# Side-chain substitutions in a minibinder against a methyl-accepting chemotaxis protein

Our target was a methyl-accepting chemotaxis protein from the Brucella/Ochrobactrum group.

Target sequence: MTEQTIPANAEGLSNGKQKKETLLEQAKKANETASTVYAMIGICRAAAEFADDQDGYLLAQHVPANLSRVLETVNEMVLDMAEVLERVIIEERARA

Starting binder: MMYLEQASAALNSALTSRRLAKRDRDDGDIKSLKKTLGDASGYIARAKEVLGKVVEVDGRNES

Folding the sequences together gives this model.
Amino acid sequence: MTEQTIPANAEGLSNGKQKKETLLEQAKKANETASTVYAMIGICRAAAEFADDQDGYLLAQHVPANLSRVLETVNEMVLDMAEVLERVIIEERARA
Amino acid sequence: MMYLEQASAALNSALTSRRLAKRDRDDGDIKSLKKTLGDASGYIARAKEVLGKVVEVDGRNES
């Protein structure tokens, strides 16, 4: 079972114009990234609750370092989203 | 356009919260981590909602 159960016929739309028509695509990508980041933060919150509950266990000892690694990736994802949004804002202002 | 600027501001706030979760401030307490993650979660949820509106609605269409 793949996510391609709905074959999106975007072939004609994605014909290589990666600079002009990508405003909507960029916003869609950022929205999907935000959903992923939100889920990752949620998992990090659950891990923090585990560490609070299991204080003293070796596994709980690793939670701070693991959160730091995961949050590094989350930070990169948020930076990517911010870059996309700034580009869209600049283009919208230039059109006005 | 207001939504885009709000989303950008929320993302920047989330970046600050995540950077403060462990190292750049005096934390390392689970309580501090939970608060920082909660703040970041709220900012990301706001950005996610606003971005969804941008994708869904043309927004400011001046025709």

Every structure and binding outcome here was computed rather than measured.

## 1. R25→A

We began with R25→A in the binder's first helix, where arginine made no lasting contact with the target. In this mutant, predicted target binding was greatly enhanced. Alanine settled against target S68, while binder K22 gained a hydrogen bond to S68 and contacts with target L71 and E72. Removing the long side chain probably let the helix sit closer. This variant became the best design so far.

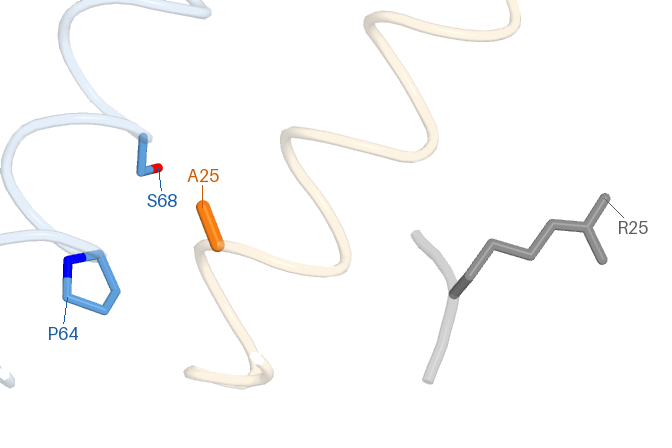
R25→A near target P64 and S68, with the old binder laid onto the new pose, the old side chain gray, the new one orange and target residues blue. Dashes in these pictures mark polar contacts in a single prediction; some don't hold up in repeat predictions, and the text doesn't count them.

## 2. L51→Q

In the binder's second helix, L51→Q replaced a leucine lying against target A30, N31 and L85. The substitution was predicted to weaken binding severely. No reliable pose emerged, so we could only infer that a polar amide suited this largely nonpolar patch poorly. Leucine stayed.

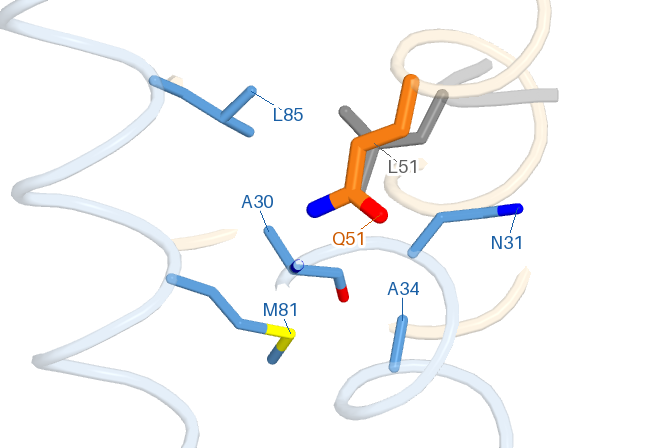
L51→Q with target A30, N31, A34, M81 and L85.

## 3. A25→W

Back at binder position 25, A25→W put tryptophan in place of the alanine touching target S68. Were this change made, recognition of the target was expected to deteriorate sharply. The ring met target V63 and P64 instead. Binder K22 lost its hydrogen bond to S68, and both it and binder R18 lost touch with target L71. Like arginine, tryptophan seemed too large for a close approach, and alanine was kept.

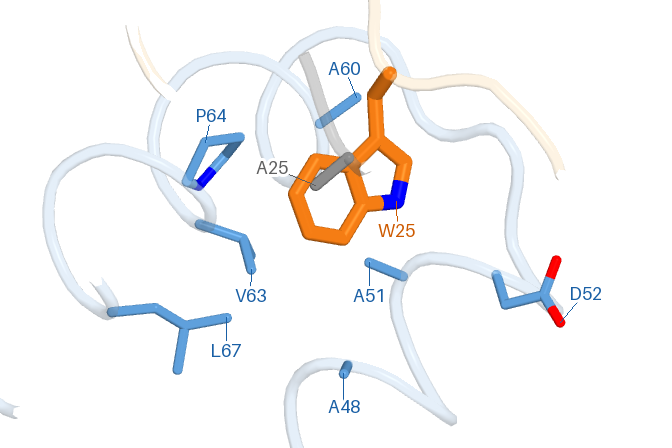
A25→W among target residues including V63, P64 and L67, with the old binder laid onto the new pose.

## 4. K34→L

K34→L removed a binder lysine that rested on target A48 and formed salt bridges with target E49 and D52. The mutant's modelled binding was diminished. Leucine still touched all three, and binder L33 gained a contact with A48, but the salt bridges were gone. Nonpolar contact apparently could not replace a positive charge beside these acidic residues, so lysine remained.

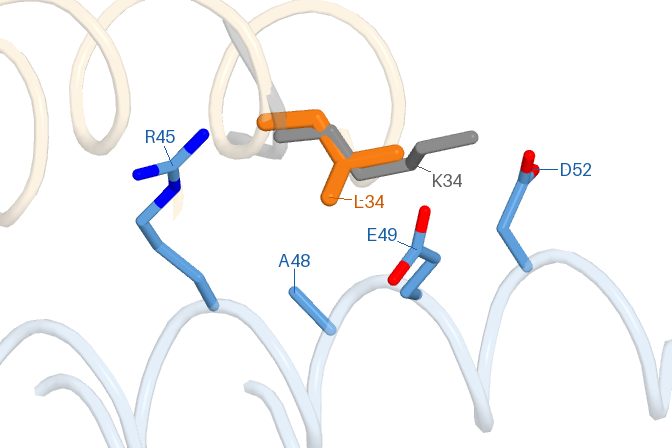
K34→L facing target R45, A48, E49 and D52.

## 5. G59→A

Near the end of the binder's second helix, G59→A added a methyl group to a glycine that only grazed target L24. This had essentially no effect on predicted binding. Alanine found no consistent partner, suggesting that the position lay outside the working interface. The substitution was not carried forward.

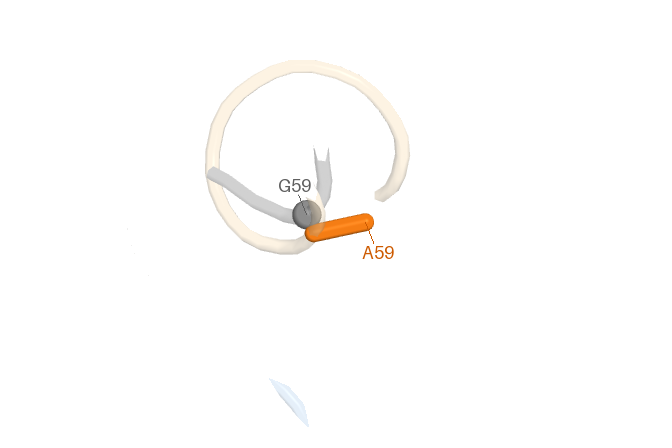
G59→A, with no target residue close enough to be drawn.

## 6. A21→L

A21→L enlarged a binder alanine that made only faint contact with target L71. With leucine there, recognition was predicted to deteriorate greatly. The complex could not be modelled with confidence, leaving no new contacts to inspect. One plausible reading was that leucine crowded the same close approach that favored alanine at binder position 25. A21 was retained.

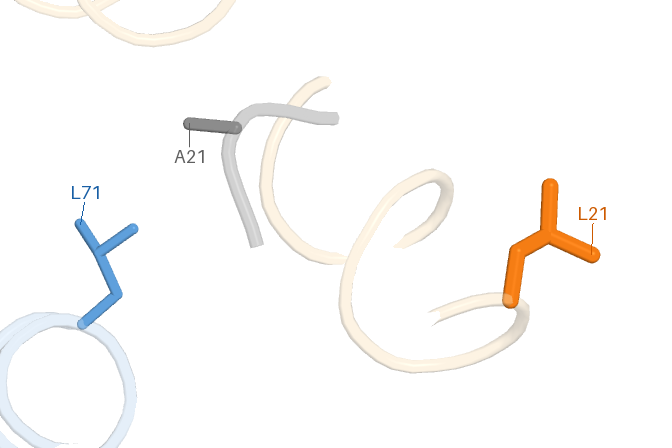
A21→L beside target L71, with the variant laid onto the earlier design's pose.

## 7. L37→Y

L37→Y introduced an aromatic ring where the binder's leucine nestled among target C44, R45 and L71. For this mutant, computed binding was much diminished. Yet tyrosine kept those partners, reached target I41 and L67, and hydrogen-bonded to the backbone of L67. Binder A21 and I44 gained contacts too, so the contacts alone did not explain the loss. Perhaps the ring strained a space better fitted to leucine, which stayed.

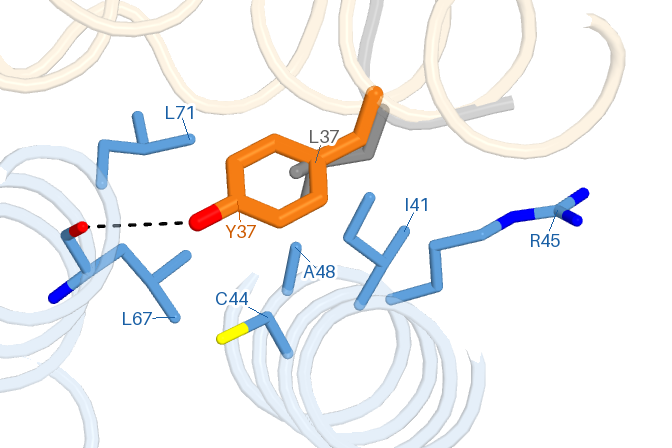
L37→Y among target I41, C44, R45, A48, L67 and L71.

## 8. G59→F

G59→F placed a much larger side chain at the binder glycine that skimmed target L24. Recognition was expected to continue essentially unaltered. Like alanine before it, phenylalanine made no persistent contact, so size seemed to matter little here. The best design so far kept its glycine.

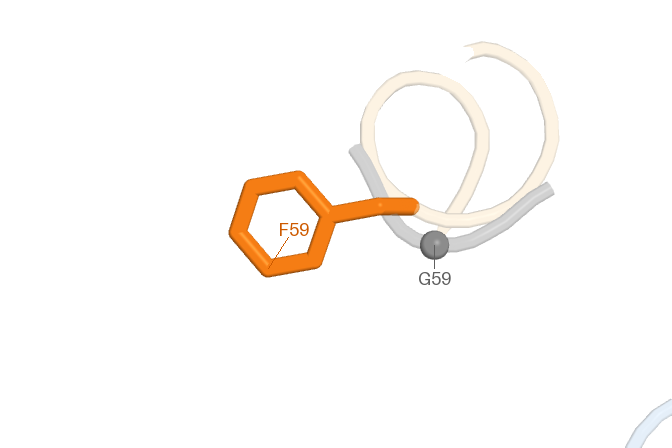
G59→F, with no target residue near enough to show.

## 9. K22→T

K22→T shortened the binder lysine that hydrogen-bonded to target S68, lay along L71 and paired with the charge of E72. Predicted target binding fell steeply in this mutant. Threonine merely brushed S68. Elsewhere, binder E5 lost its salt bridge to target R93, and binder L11 and R18 parted from target A82 and L71, respectively. Lysine's reach and charge probably helped seat the whole first helix, and it was kept.

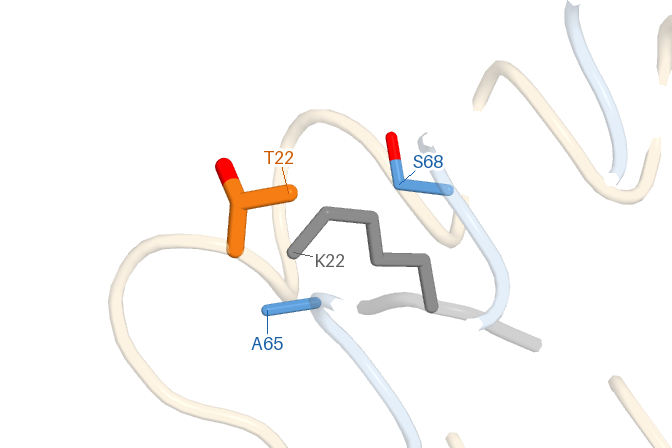
K22→T near target A65 and S68, with the old binder laid onto the new pose.

## 10. M1→R

At the binder's amino terminus, M1→R replaced a methionine resting against target E92. It was predicted to weaken binding considerably. Despite its complementary charge, arginine hardly met E92. Some new contacts appeared elsewhere, but binder R18 lost its hydrogen bond to target N75, and binder K22 lost both its contact with target L71 and its salt bridge to E72. The cost may have come from a shift along the helix. Methionine remained.

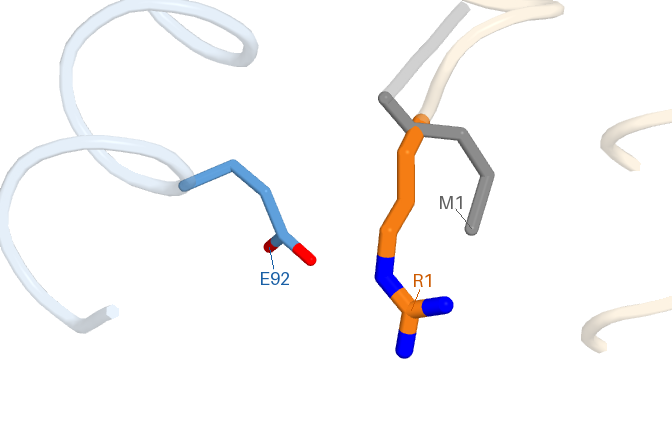
M1→R beside target E92.

## 11. D58→V

D58→V exchanged a binder aspartate lying against target L23 and L24 for valine. With this substitution, recognition was expected to improve greatly. Valine kept both leucines and added target V88, so a nonpolar side chain probably suited this greasy patch better than a carboxylate. Among other adjustments, binder R18 gained a hydrogen bond to the backbone of target L71, while binder L51 and V55 parted from target L85 and L24, respectively. This became the best design so far.

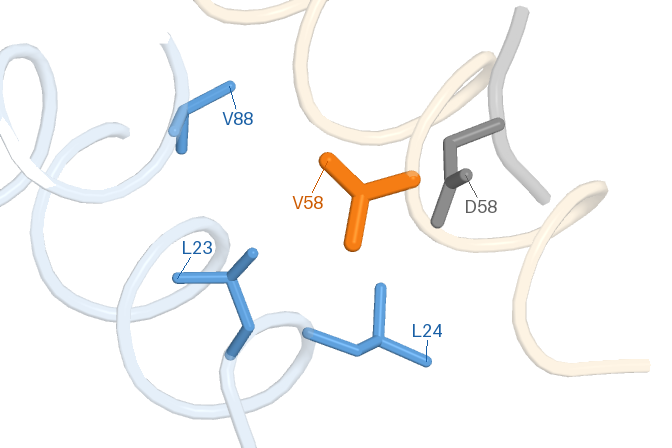
D58→V with target L23, L24 and V88, the old binder laid onto the new pose.

## 12. L4→A

L4→A trimmed a binder leucine that touched target V88, I89 and E92. The mutant showed enhanced predicted binding. Alanine retained V88 and I89, while binder M2, E5 and S8 gained contacts with target E92, I89 and L85, respectively. The smaller residue apparently let its neighbors draw in. It joined A25 and V58 in the best design so far.

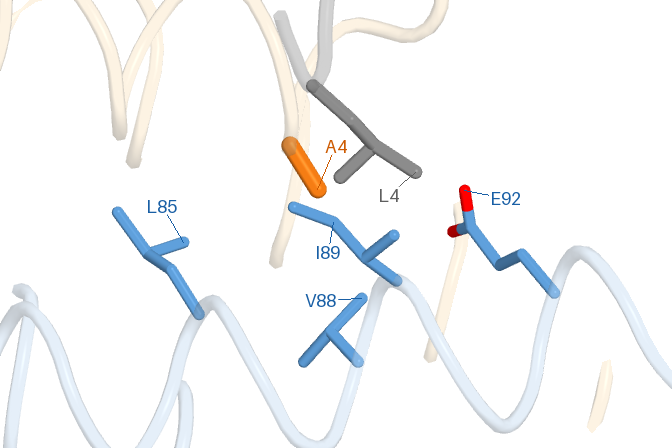
L4→A with target L85, V88, I89 and E92.

## 13. E5→V

E5→V replaced a binder glutamate that leaned on target I89 and formed a salt bridge with R93. It had no appreciable effect on computed binding. Valine kept I89 but gave up the bridge, suggesting that this charge pair contributed little, or that nonpolar contact compensated. Glutamate stayed.

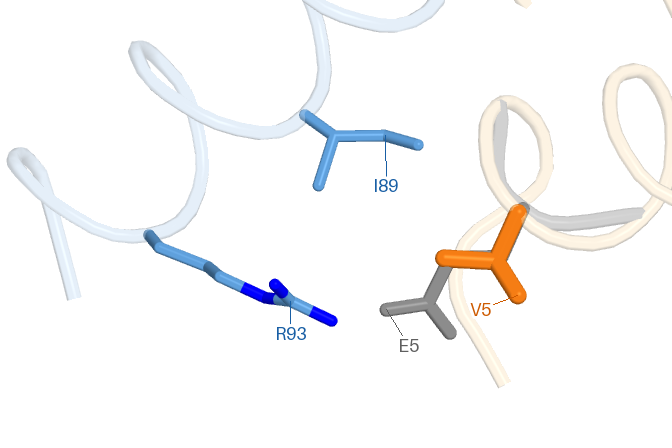
E5→V beside target I89 and R93.

## 14. K48→Y

K48→Y put tyrosine where the binder's lysine stretched across target A34, S35 and Y38. Were the exchange made, recognition was predicted to continue much as before. The ring kept A34 and S35 and traded Y38 for target N31. With no salt bridge at stake, either side chain seemed able to cover this surface. The variant was not adopted.

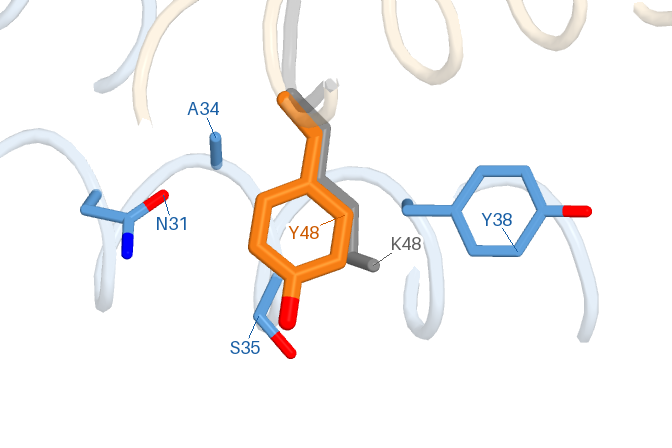
K48→Y with target N31, A34, S35 and Y38.

## 15. L11→Y

L11→Y changed a binder leucine seated among target V78, M81, A82 and L85. Modelled binding was strongly diminished in this mutant. Tyrosine held only V78 and L85, and binder M2, V54 and V58 lost contacts with target E92, L85 and V88, respectively. The bulky, hydroxyl-tipped ring probably fitted this hydrophobic patch poorly and pushed nearby surfaces apart. Leucine remained.

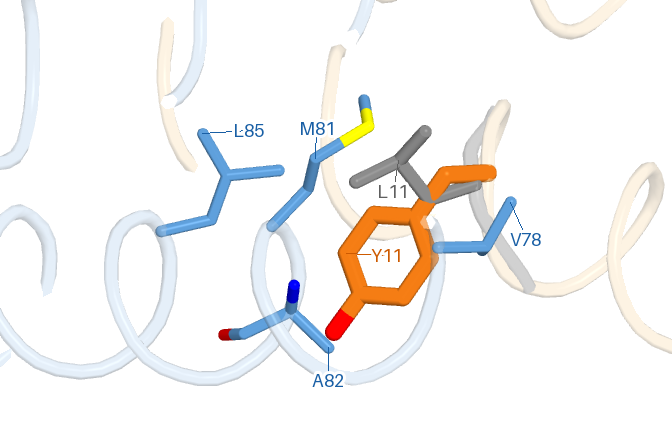
L11→Y among target V78, M81, A82 and L85.

## 16. A45→Y

A45→Y enlarged the binder alanine next to target Y38. This left predicted binding about the same. The new ring still touched Y38, although binder K48 no longer did. There appeared to be room for bulk but no net reward, and alanine was kept.

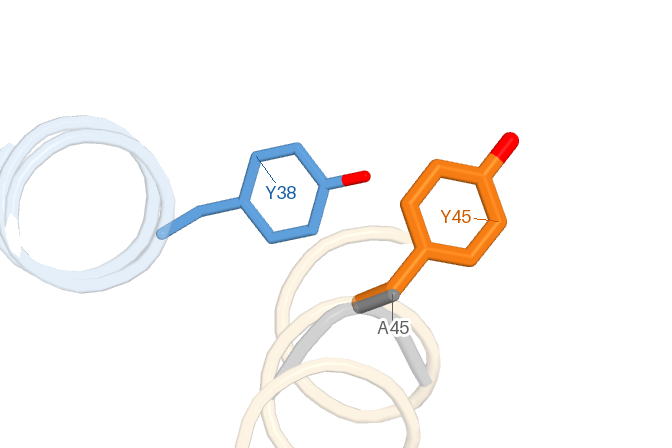
A45→Y beside target Y38.

## 17. S41→A

S41→A removed the hydroxyl from a binder serine that touched and hydrogen-bonded to target R45. Recognition was expected to remain largely unaltered. Alanine stayed against R45 without the bond, and binder K48 lost contact with target Y38. Perhaps the hydrogen bond offered little advantage over bonding to water. Serine was retained.

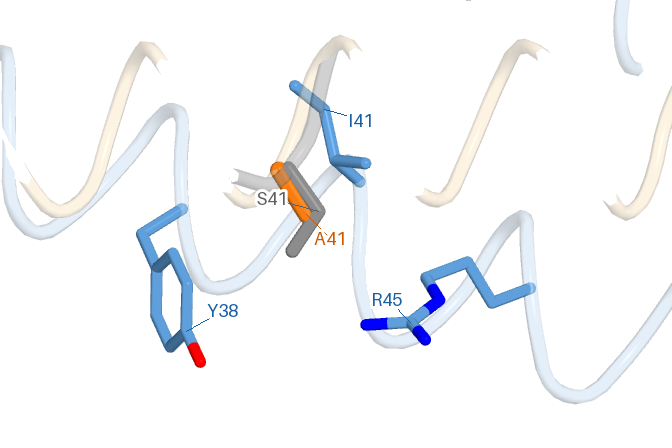
S41→A with target Y38, I41 and R45.

## 18. L11→I

L11→I swapped the binder leucine among target V78, M81, A82 and L85 for its isomer. The mutant's predicted binding was preserved. Isoleucine kept all those partners, though binder A25 lost touch with target P64. Set beside tyrosine, this suggested that the site needed a medium-sized aliphatic residue but tolerated different branching. The substitution was not carried forward.

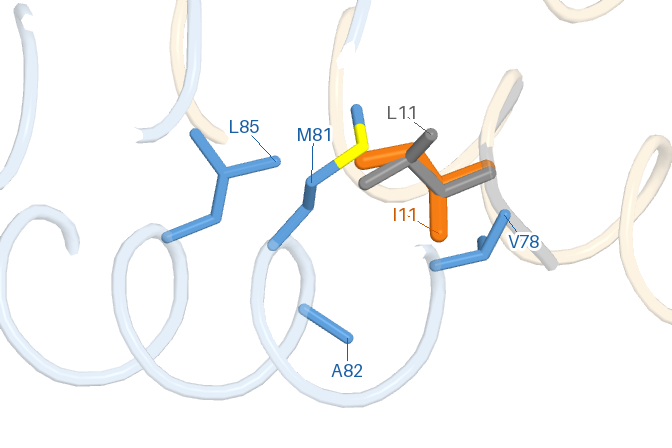
L11→I among target V78, M81, A82 and L85.

## What the predictions favored

The best design overall carried R25→A, D58→V and L4→A. It ranked far above the start in predicted binding, and its interface was modelled with confidence.

Final binder: MMYAEQASAALNSALTSRRLAKRDADDGDIKSLKKTLGDASGYIARAKEVLGKVVEVVGRNES

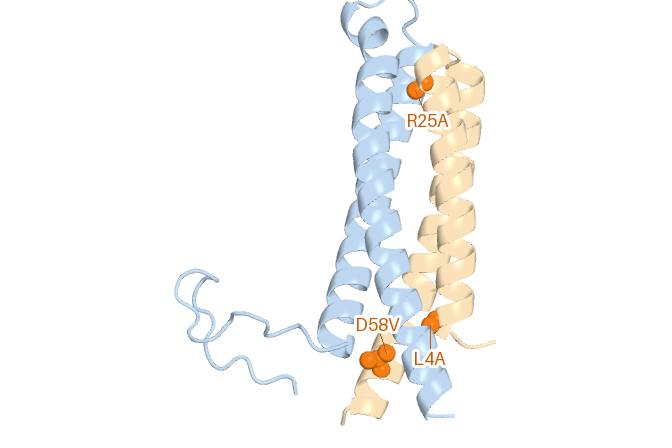
The whole final complex, with the target pale blue, the binder pale orange and side chains that differ from the start as orange spheres.

So what did this target want? The predictions favored moderately sized aliphatic side chains along its helices: leucine or isoleucine at binder position 11, leucine at 37 and 51, and valine at 58. They also favored lysine at binder positions 22 and 34, the first reaching target S68 and E72, the second target E49 and D52. Alanine was preferred at binder positions 4, 21 and 25, probably because it let the helices approach closely. Positions 5, 41, 45, 48 and 59 tolerated the substitutions tried.

On the binder, the predictions argued against bulk at 21 and 25, tyrosine at 11 and 37, polar side chains at 51 and 58, loss of the lysine at 22 or 34, and arginine in place of the terminal methionine.